# A nanobody against a Streptomyces glyoxalase-like protein

An alanine in a surface loop is the most distinctive residue at this site on a glyoxalase-like domain-containing protein from Streptomyces. Small as it is, the starting nanobody surrounds it with side chains and forms hydrogen bonds to its backbone. All structures and outcomes here are computed rather than measured, with the effect of each swap inferred from how a predictive model rates the interface.

Target: MSASTLAALDAPLLVLRVFSAEFAHLPAPTLGISAIVPDLLELSFHDDLAGFEAWRAALGFAPESVSYHEQSGGRTRVLTAQTGYAGAQVRLLGYAEIPARDGGRSRQGAGR

Starting nanobody: EVQLVESGGGLVQAGGSLRLSCVASGIIISNRLMAWYRQPPGNERDWVATIYRGETLSADSVKGRFTVSRDNAKNTLYLQMNSLEPEDTATYYCWDKRNQIWGQGTLVTVSS

A model of the two together, with the target as the first chain:
Amino acid sequence: MSASTLAALDAPLLVLRVFSAEFAHLPAPTLGISAIVPDLLELSFHDDLAGFEAWRAALGFAPESVSYHEQSGGRTRVLTAQTGYAGAQVRLLGYAEIPARDGGRSRQGAGR
Amino acid sequence: EVQLVESGGGLVQAGGSLRLSCVASGIIISNRLMAWYRQPPGNERDWVATIYRGETLSADSVKGRFTVSRDNAKNTLYLQMNSLEPEDTATYYCWDKRNQIWGQGTLVTVSS
């Protein structure tokens, strides 16, 4: 892997400018671009799955292409969709907290 | 209705050149994000080059050899391919992400 300059981030930066021009009406995500994964543009929503859904639909991600996992010992749901986009990789993330469990009874259980 | 029609493919010897064209109808392509992709036989589509307004990006595998451009008066996207190698053999597609439209593709075969 070559030593990177800012130019290595050109693809996600270009795609971000396109999104800014074309999707200004959508909920604002937390944005991530990193020299460690230089082609990746990350859009994330924290406890705002409506924002995740708005961007999923706008970017054309099929609902079945959204993957699910948990982190923080099962306390956080994570929704992920990712696709190539004009030379970048666009990753859409949604984080939602799962209420702490009682021992022996899901709370689901305390109501929701 | 939006349509994209690629042309200019064919059989060419290694080291040769081709220019691909993508004529758009139903949209005006000036200043729009457009891209070229290619699908080698038996493989997935790979990104080749992107143009947005006056800015272009190319995949590392084609950098210095392929140039994307457009002619706004003819509503046409171009891919100039120089120093062709057998590994460039693929069906080439133009793409408009906003309308999620692909062309039918034009086959480029590079013989050794």
């Amino acid at each position: 892997m070559s030593a990177s300059t800012l130019a290595a981030l050109d693809a996600p930066l270009l795609v971000l400018r396109v999104f800014s021009a074309e999707f200004a009406h959508l909920p604002a995500p937390t944005l991530g671009i990193s020299a460690i994964v230089p082609d990746l543009l990350e859009l994330s929503f924290h406890d705002d799955l409506a924002g995740f859904e708005a961007w999923r639909a706008a970017l054309g991600f099929a609902p079945e292409s959204v993957s699910y996992h948990e982190q923080s010992g099962g306390r956080t749901r994570v929704l992920t969709a990712q696709t190539g986009y004009a030379g970048a990789q666009v990753r859409l993330l949604g984080y939602a907290e799962i209420p702490a469990r009682d021992g022996g009874r899901s709370r689901q259980g305390a109501g929701r | 209705e939006v349509q994209l029609v690629e042309s200019g493919g064919g059989l060419v010897q290694a080291g040769g050149s081709l220019r691909l064209s993508c004529v758009a109808s139903g949209i005006i392509i000036s200043n729009r994000l457009m891209a070229w992709y290619r699908q080698p036989p038996g493989n997935e589509r790979d990104w080749v080059a992107t143009i947005y307004r006056g800015e272009t990006l190319s995949a590392d595998s084609v950098k210095g050899r392929f140039t994307v451009s457009r002619d706004n008066a003819k509503n046409t996207l171009y891919l100039q391919m120089n120093s062709l190698e057998p590994e460039d053999t693929a069906t080439y597609y133009c793409w408009d992400k906003r309308n999620q439209i692909w062309g039918q593709g034009t086959l480029v075969t590079v013989s050794s």

Numbering runs sequentially along each chain, without an antibody scheme. The alanine is the target's A86, which meets the binder's L33, Y37, W47, T50 and W95. Next to it, target Y85 touches binder K97, while the binder's CDR2 loop lies against the helical target residues D10, A11, L14, R17 and V18. Each step is compared with the parent sequence, the best design up to that point.

## E55M

Swapping E55 in CDR2 for methionine gives a poorer predicted binder. The glutamate forms a salt bridge with target R17, which a neutral methionine cannot replace. Losing the charge pair is a plausible cause, although the variant cannot be placed reliably on the target. The starting sequence stays.

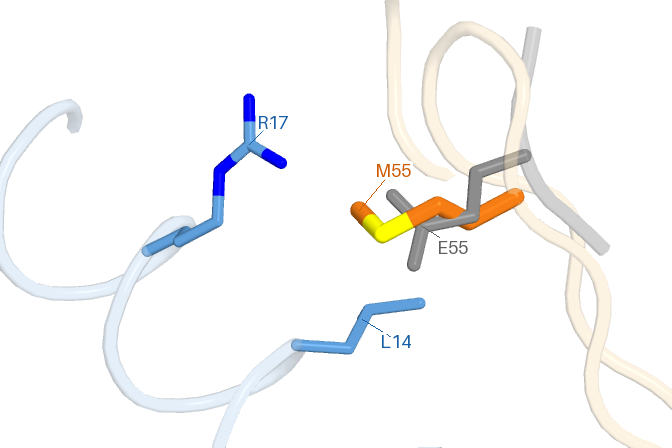
E55M near target L14 and R17, with the old side chain in gray, the new one in orange and target residues in blue. Throughout, dashed lines are the polar contacts of just the one model drawn; a bond that most other predictions lack is treated as absent in the text.

## Y52L

With Y52L, also in CDR2, computed binding goes down sharply. The tyrosine lies against target L14 and V18. Leucine is hydrophobic but shorter and branched, and may not cover this patch as the tyrosine does. Its own contacts are unknown because the modelled complex is uncertain, and the swap is dropped.

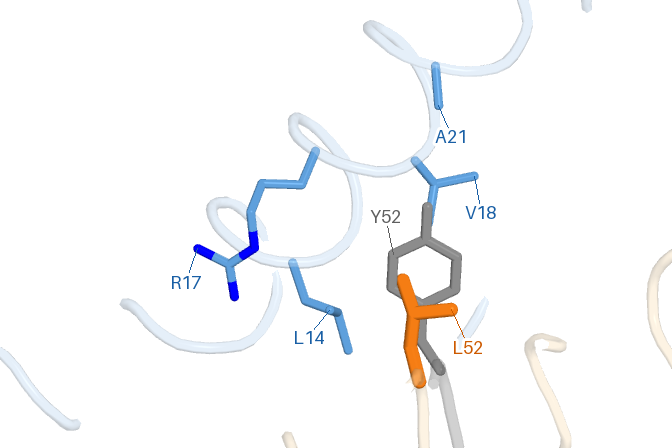
Y52L with target L14, R17, V18 and A21.

## T50E

The calculation strongly disfavors T50E. This CDR2 threonine touches target A86 and hydrogen-bonds to its backbone. Glutamate is longer, charged and has no hydroxyl to donate a hydrogen bond, so it probably suits these close quarters badly. No dependable binding arrangement emerges, and T50 is retained.

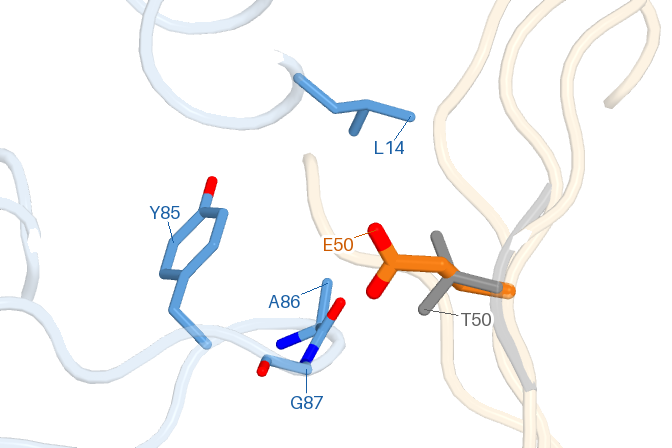
T50E, with the variant laid onto the earlier design's pose, beside target L14, Y85, A86 and G87.

## L57Y

The L57Y variant is predicted to bind much worse. In CDR2, L57 nestles against target D10, A11 and L14. A large, rigid ring may not fit that stretch of helix, though the variant's position is too uncertain to confirm this. Leucine stays.

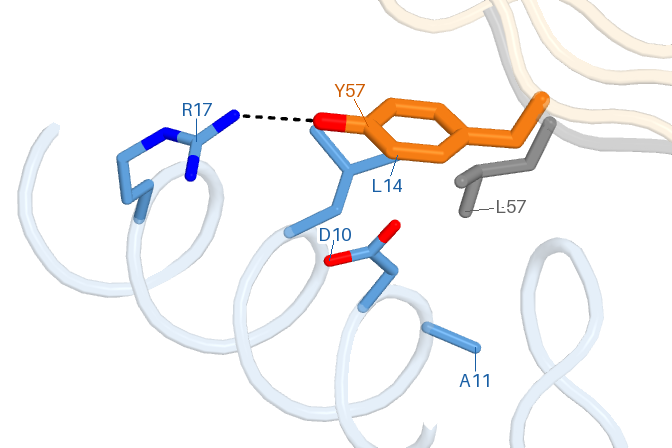
L57Y with target D10, A11, L14 and R17.

## Q100R

Predicted binding is improved by Q100R in CDR3. The glutamine only grazes target L59 and G60, and the arginine just brushes G60, so direct contact explains little. The gains appear elsewhere: binder K97 forms a salt bridge with target E22, and binder L33 reaches target Y85. The swap may act indirectly by changing how CDR3 sits. This variant becomes the parent sequence.

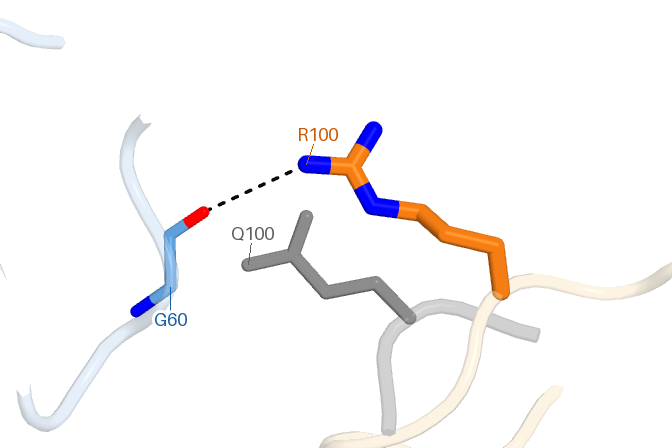
Q100R, with the old binder laid onto the new pose, beside target G60.

## E55G

Putting glycine in place of E55 makes a far poorer predicted binder. In the parent sequence, the glutamate pairs with target R17 and also touches L14. Glycine has no side chain for either role and may loosen the loop as well. The model finds no convincing placement, and the swap is discarded.

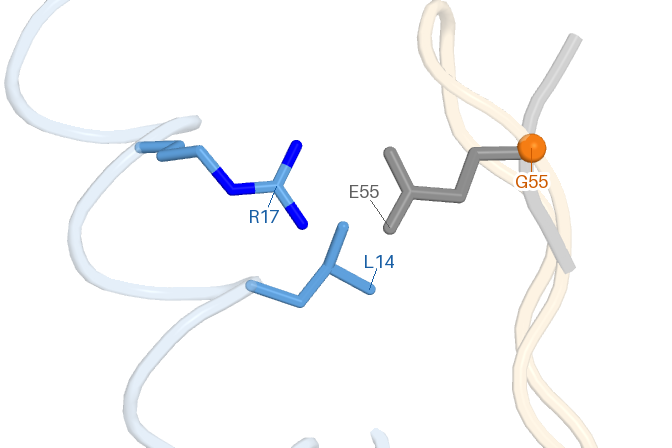
E55G, with the variant laid onto the earlier design's pose, beside target L14 and R17.

## Y52F

Computed binding goes down with Y52F. Phenylalanine lacks only the hydroxyl and still rests on target L14 and V18. In CDR3, however, binder K97 loses its salt bridge to target E22, and binder W95 parts from target Y85. The hydroxyl may help set the binder's position, but it has no identified partner, so the cause is unclear. Tyrosine is kept.

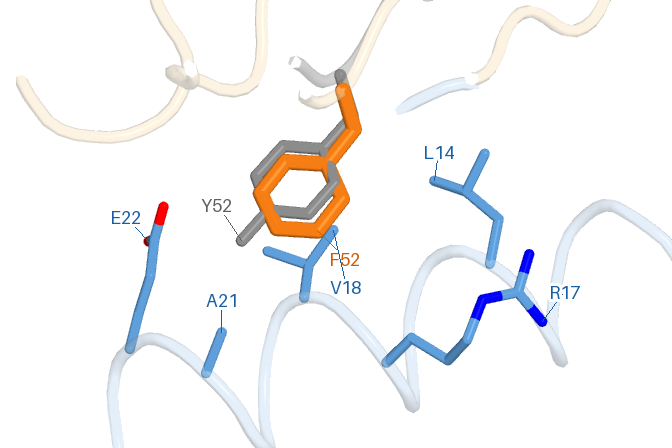
Y52F with target L14, R17, V18, A21 and E22.

## T50V

Predicted binding is greatly reduced by T50V. Valine has nearly the shape of threonine and touches target A86, but its methyl group cannot replace the hydroxyl's bond to that backbone. Binder L33 and W95 also lose A86, and W95 loses target Y85. Together with T50E, this suggests that the hydroxyl seats the nanobody on the target loop. The parent sequence is unchanged.

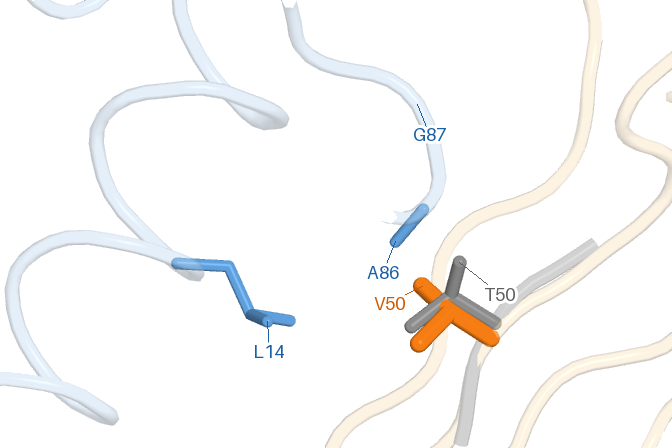
T50V with target L14, A86 and G87.

## G54S

The CDR2 swap G54S yields a better predicted binder. Neither residue makes lasting contact with the target, so the contacts do not explain the gain. Serine allows fewer backbone conformations than glycine and might steady the loop next to E55. It joins R100 in the parent sequence.

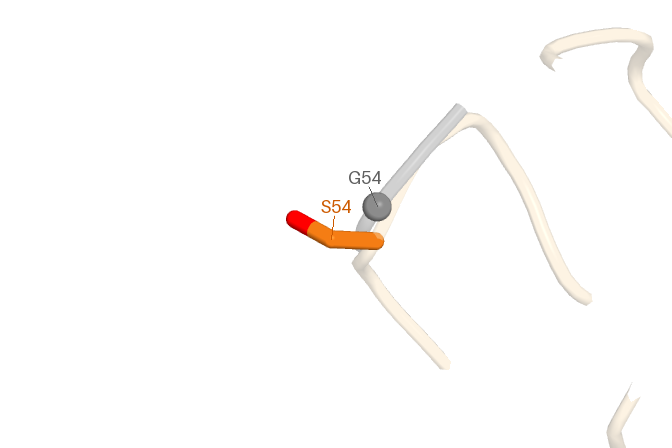
G54S, with no target residue close enough to be drawn.

## K97Q

The calculation favors K97Q in CDR3. The lysine forms a salt bridge with target E22 and leans on Y85. Glutamine stays against Y85 and adds a hydrogen bond to it, while the neighboring binder residue R98 takes over the pairing with E22. Binder W47 also gains a bond to the backbone of target A86, although L33 loses touch with Y85 and W95 with A86.

The likely benefit is that new polar bonds form while E22 keeps a positive partner. Q97 is carried forward with S54 and R100.

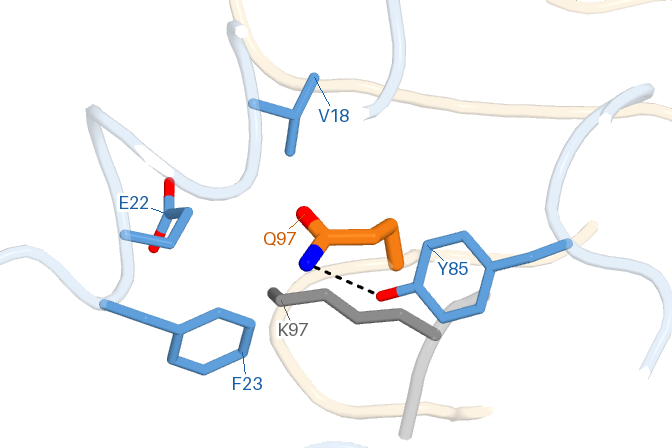
K97Q with target V18, E22, F23 and Y85.

## R53K

Predicted binding is essentially unchanged by R53K. Both side chains are positive, and neither engages the target consistently from this CDR2 position, so there is little at the interface to alter. The parent sequence keeps R53.

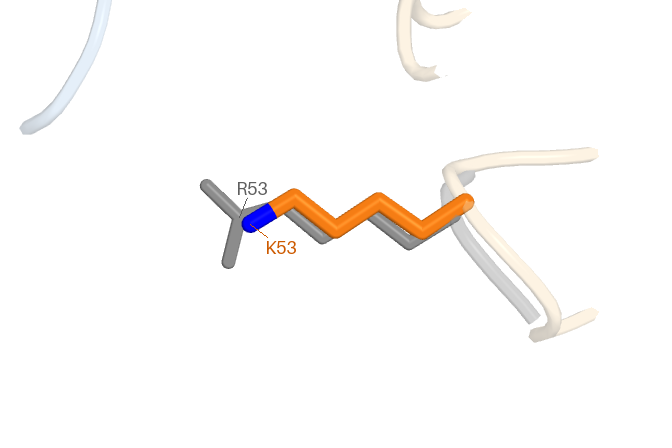
R53K, with no target residue close enough to be drawn.

## N99G

With N99G in CDR3, computed binding stays about level. Neither asparagine nor glycine holds a contact with the target. Binder R100 picks up a hydrogen bond to the backbone of target A57, but this brings no clear benefit, and the swap is not adopted.

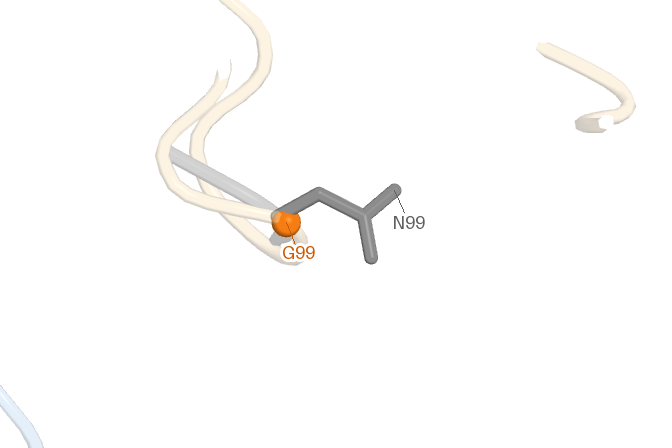
N99G, with no target residue close enough to be drawn.

## L57P

Proline at binder position 57 is predicted to bind worse than leucine. Of the target residues D10, A11 and L14 that leucine covers, it reaches only L14. Binder W47 and T50 also lose their hydrogen bonds to the A86 backbone. New contacts, from binder E55 to target L14 and from binder R100 to the backbone of target A58, apparently do not compensate. With tyrosine also disfavored, the position seems to need leucine's size and shape, and L57 remains.

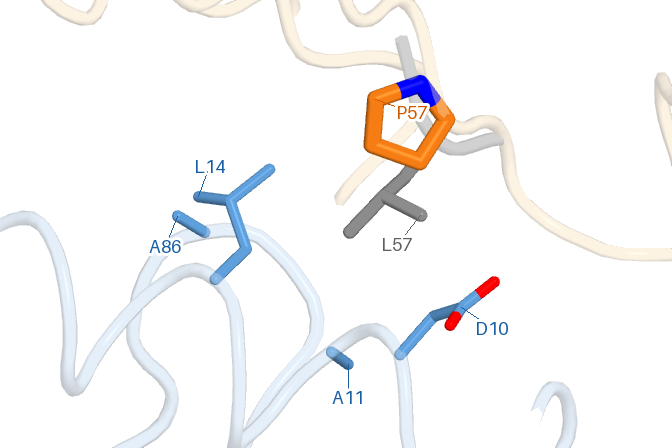
L57P with target D10, A11, L14 and A86.

## E55L

E55L is disfavored by the calculation. The salt bridge to target R17 gives way to a nonpolar contact with L14, and binder Y52 comes to lie against R17. The extra packing seems to be worth less than the charge pair, so the swap is set aside.

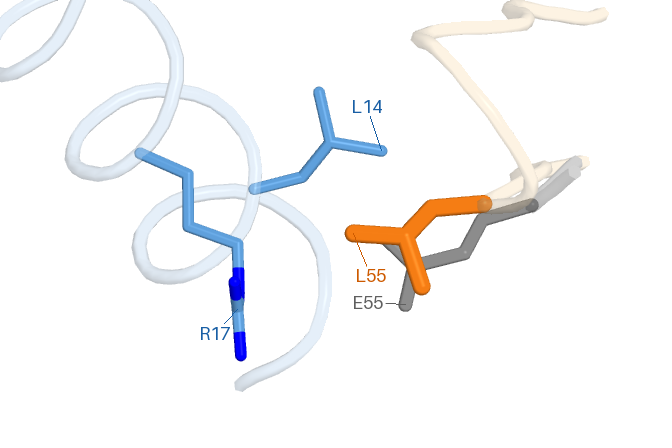
E55L with target L14 and R17.

## E55I

Predicted binding is reduced with E55I. Isoleucine, like leucine, touches target L14 and offers R17 no countercharge. Every replacement tried here removes the negative charge and lowers computed binding, which points to the salt bridge as this position's main contribution. Glutamate stays.

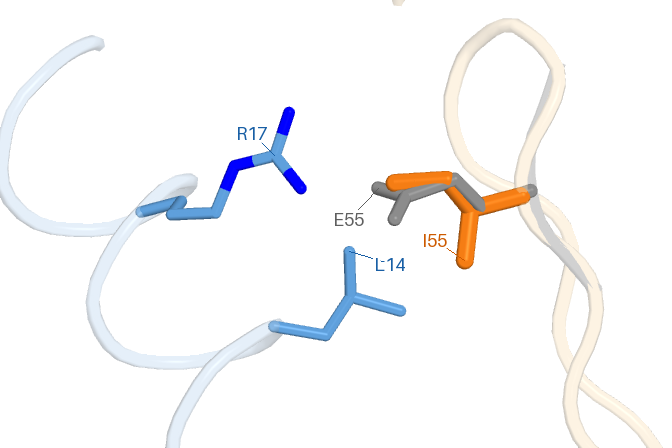
E55I with target L14 and R17.

## Y52D

Y52D gives a poorer predicted binder. Aspartate keeps the tyrosine's contacts with target L14 and V18 and adds a salt bridge to R17. Binder E55 also gains contact with L14, and binder R100 bonds to the backbone of target A58. A longer contact list can mislead: a small charged group probably covers this nonpolar patch less well and is costly to strip of water. The swap is not kept.

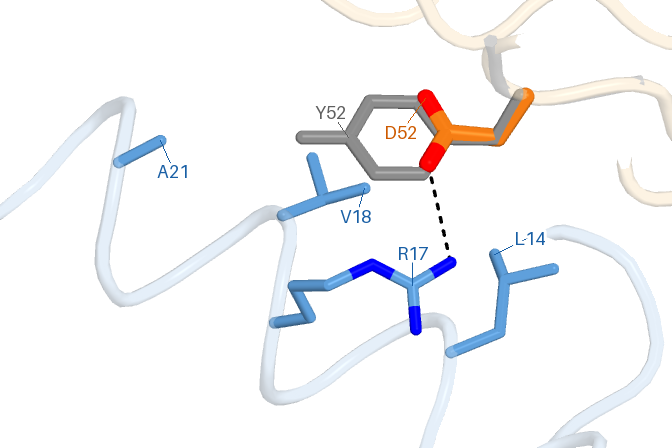
Y52D with target L14, R17, V18 and A21.

## The final design

The best design carries Q100R, G54S and K97Q. It is predicted to bind far better than the starting nanobody, and its interface is modelled with confidence.

Final nanobody: EVQLVESGGGLVQAGGSLRLSCVASGIIISNRLMAWYRQPPGNERDWVATIYRSETLSADSVKGRFTVSRDNAKNTLYLQMNSLEPEDTATYYCWDQRNRIWGQGTLVTVSS

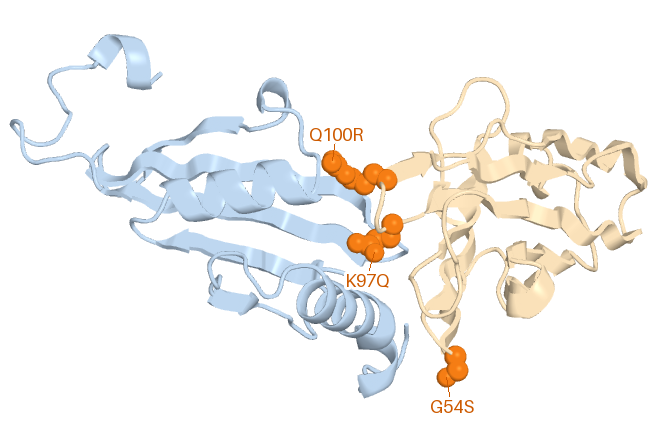
The whole final complex, with the target in pale blue, the binder in pale orange and the side chains that differ from the start as orange spheres.

## What this target wants from a binder

The predictions favor hydrogen bonds to the backbone of target A86, supplied by binder Y37, W47 and T50, with L33 packing alongside. Of these, only position 50 is tested, and it prefers a small hydroxyl-bearing side chain to a nonpolar or acidic one.

Along the target's helical face, they favor tyrosine at binder position 52 over L14 and V18, leucine at 57 against D10, A11 and L14, and glutamate at 55 opposite R17. In CDR3, the favored arrangement sets W95 and a neutral, hydrogen-bonding Q97 against target Y85, pairs R98 with target E22, and rests R100 on target L59 and G60. Serine at binder position 54 helps without direct contact, while positions 53 and 99 tolerate the swaps tried.

The calculations advise against removing the hydroxyl at 50 or the charge at 55, placing a bulky ring or proline at 57, and replacing the tyrosine at 52, even with a residue that adds a salt bridge.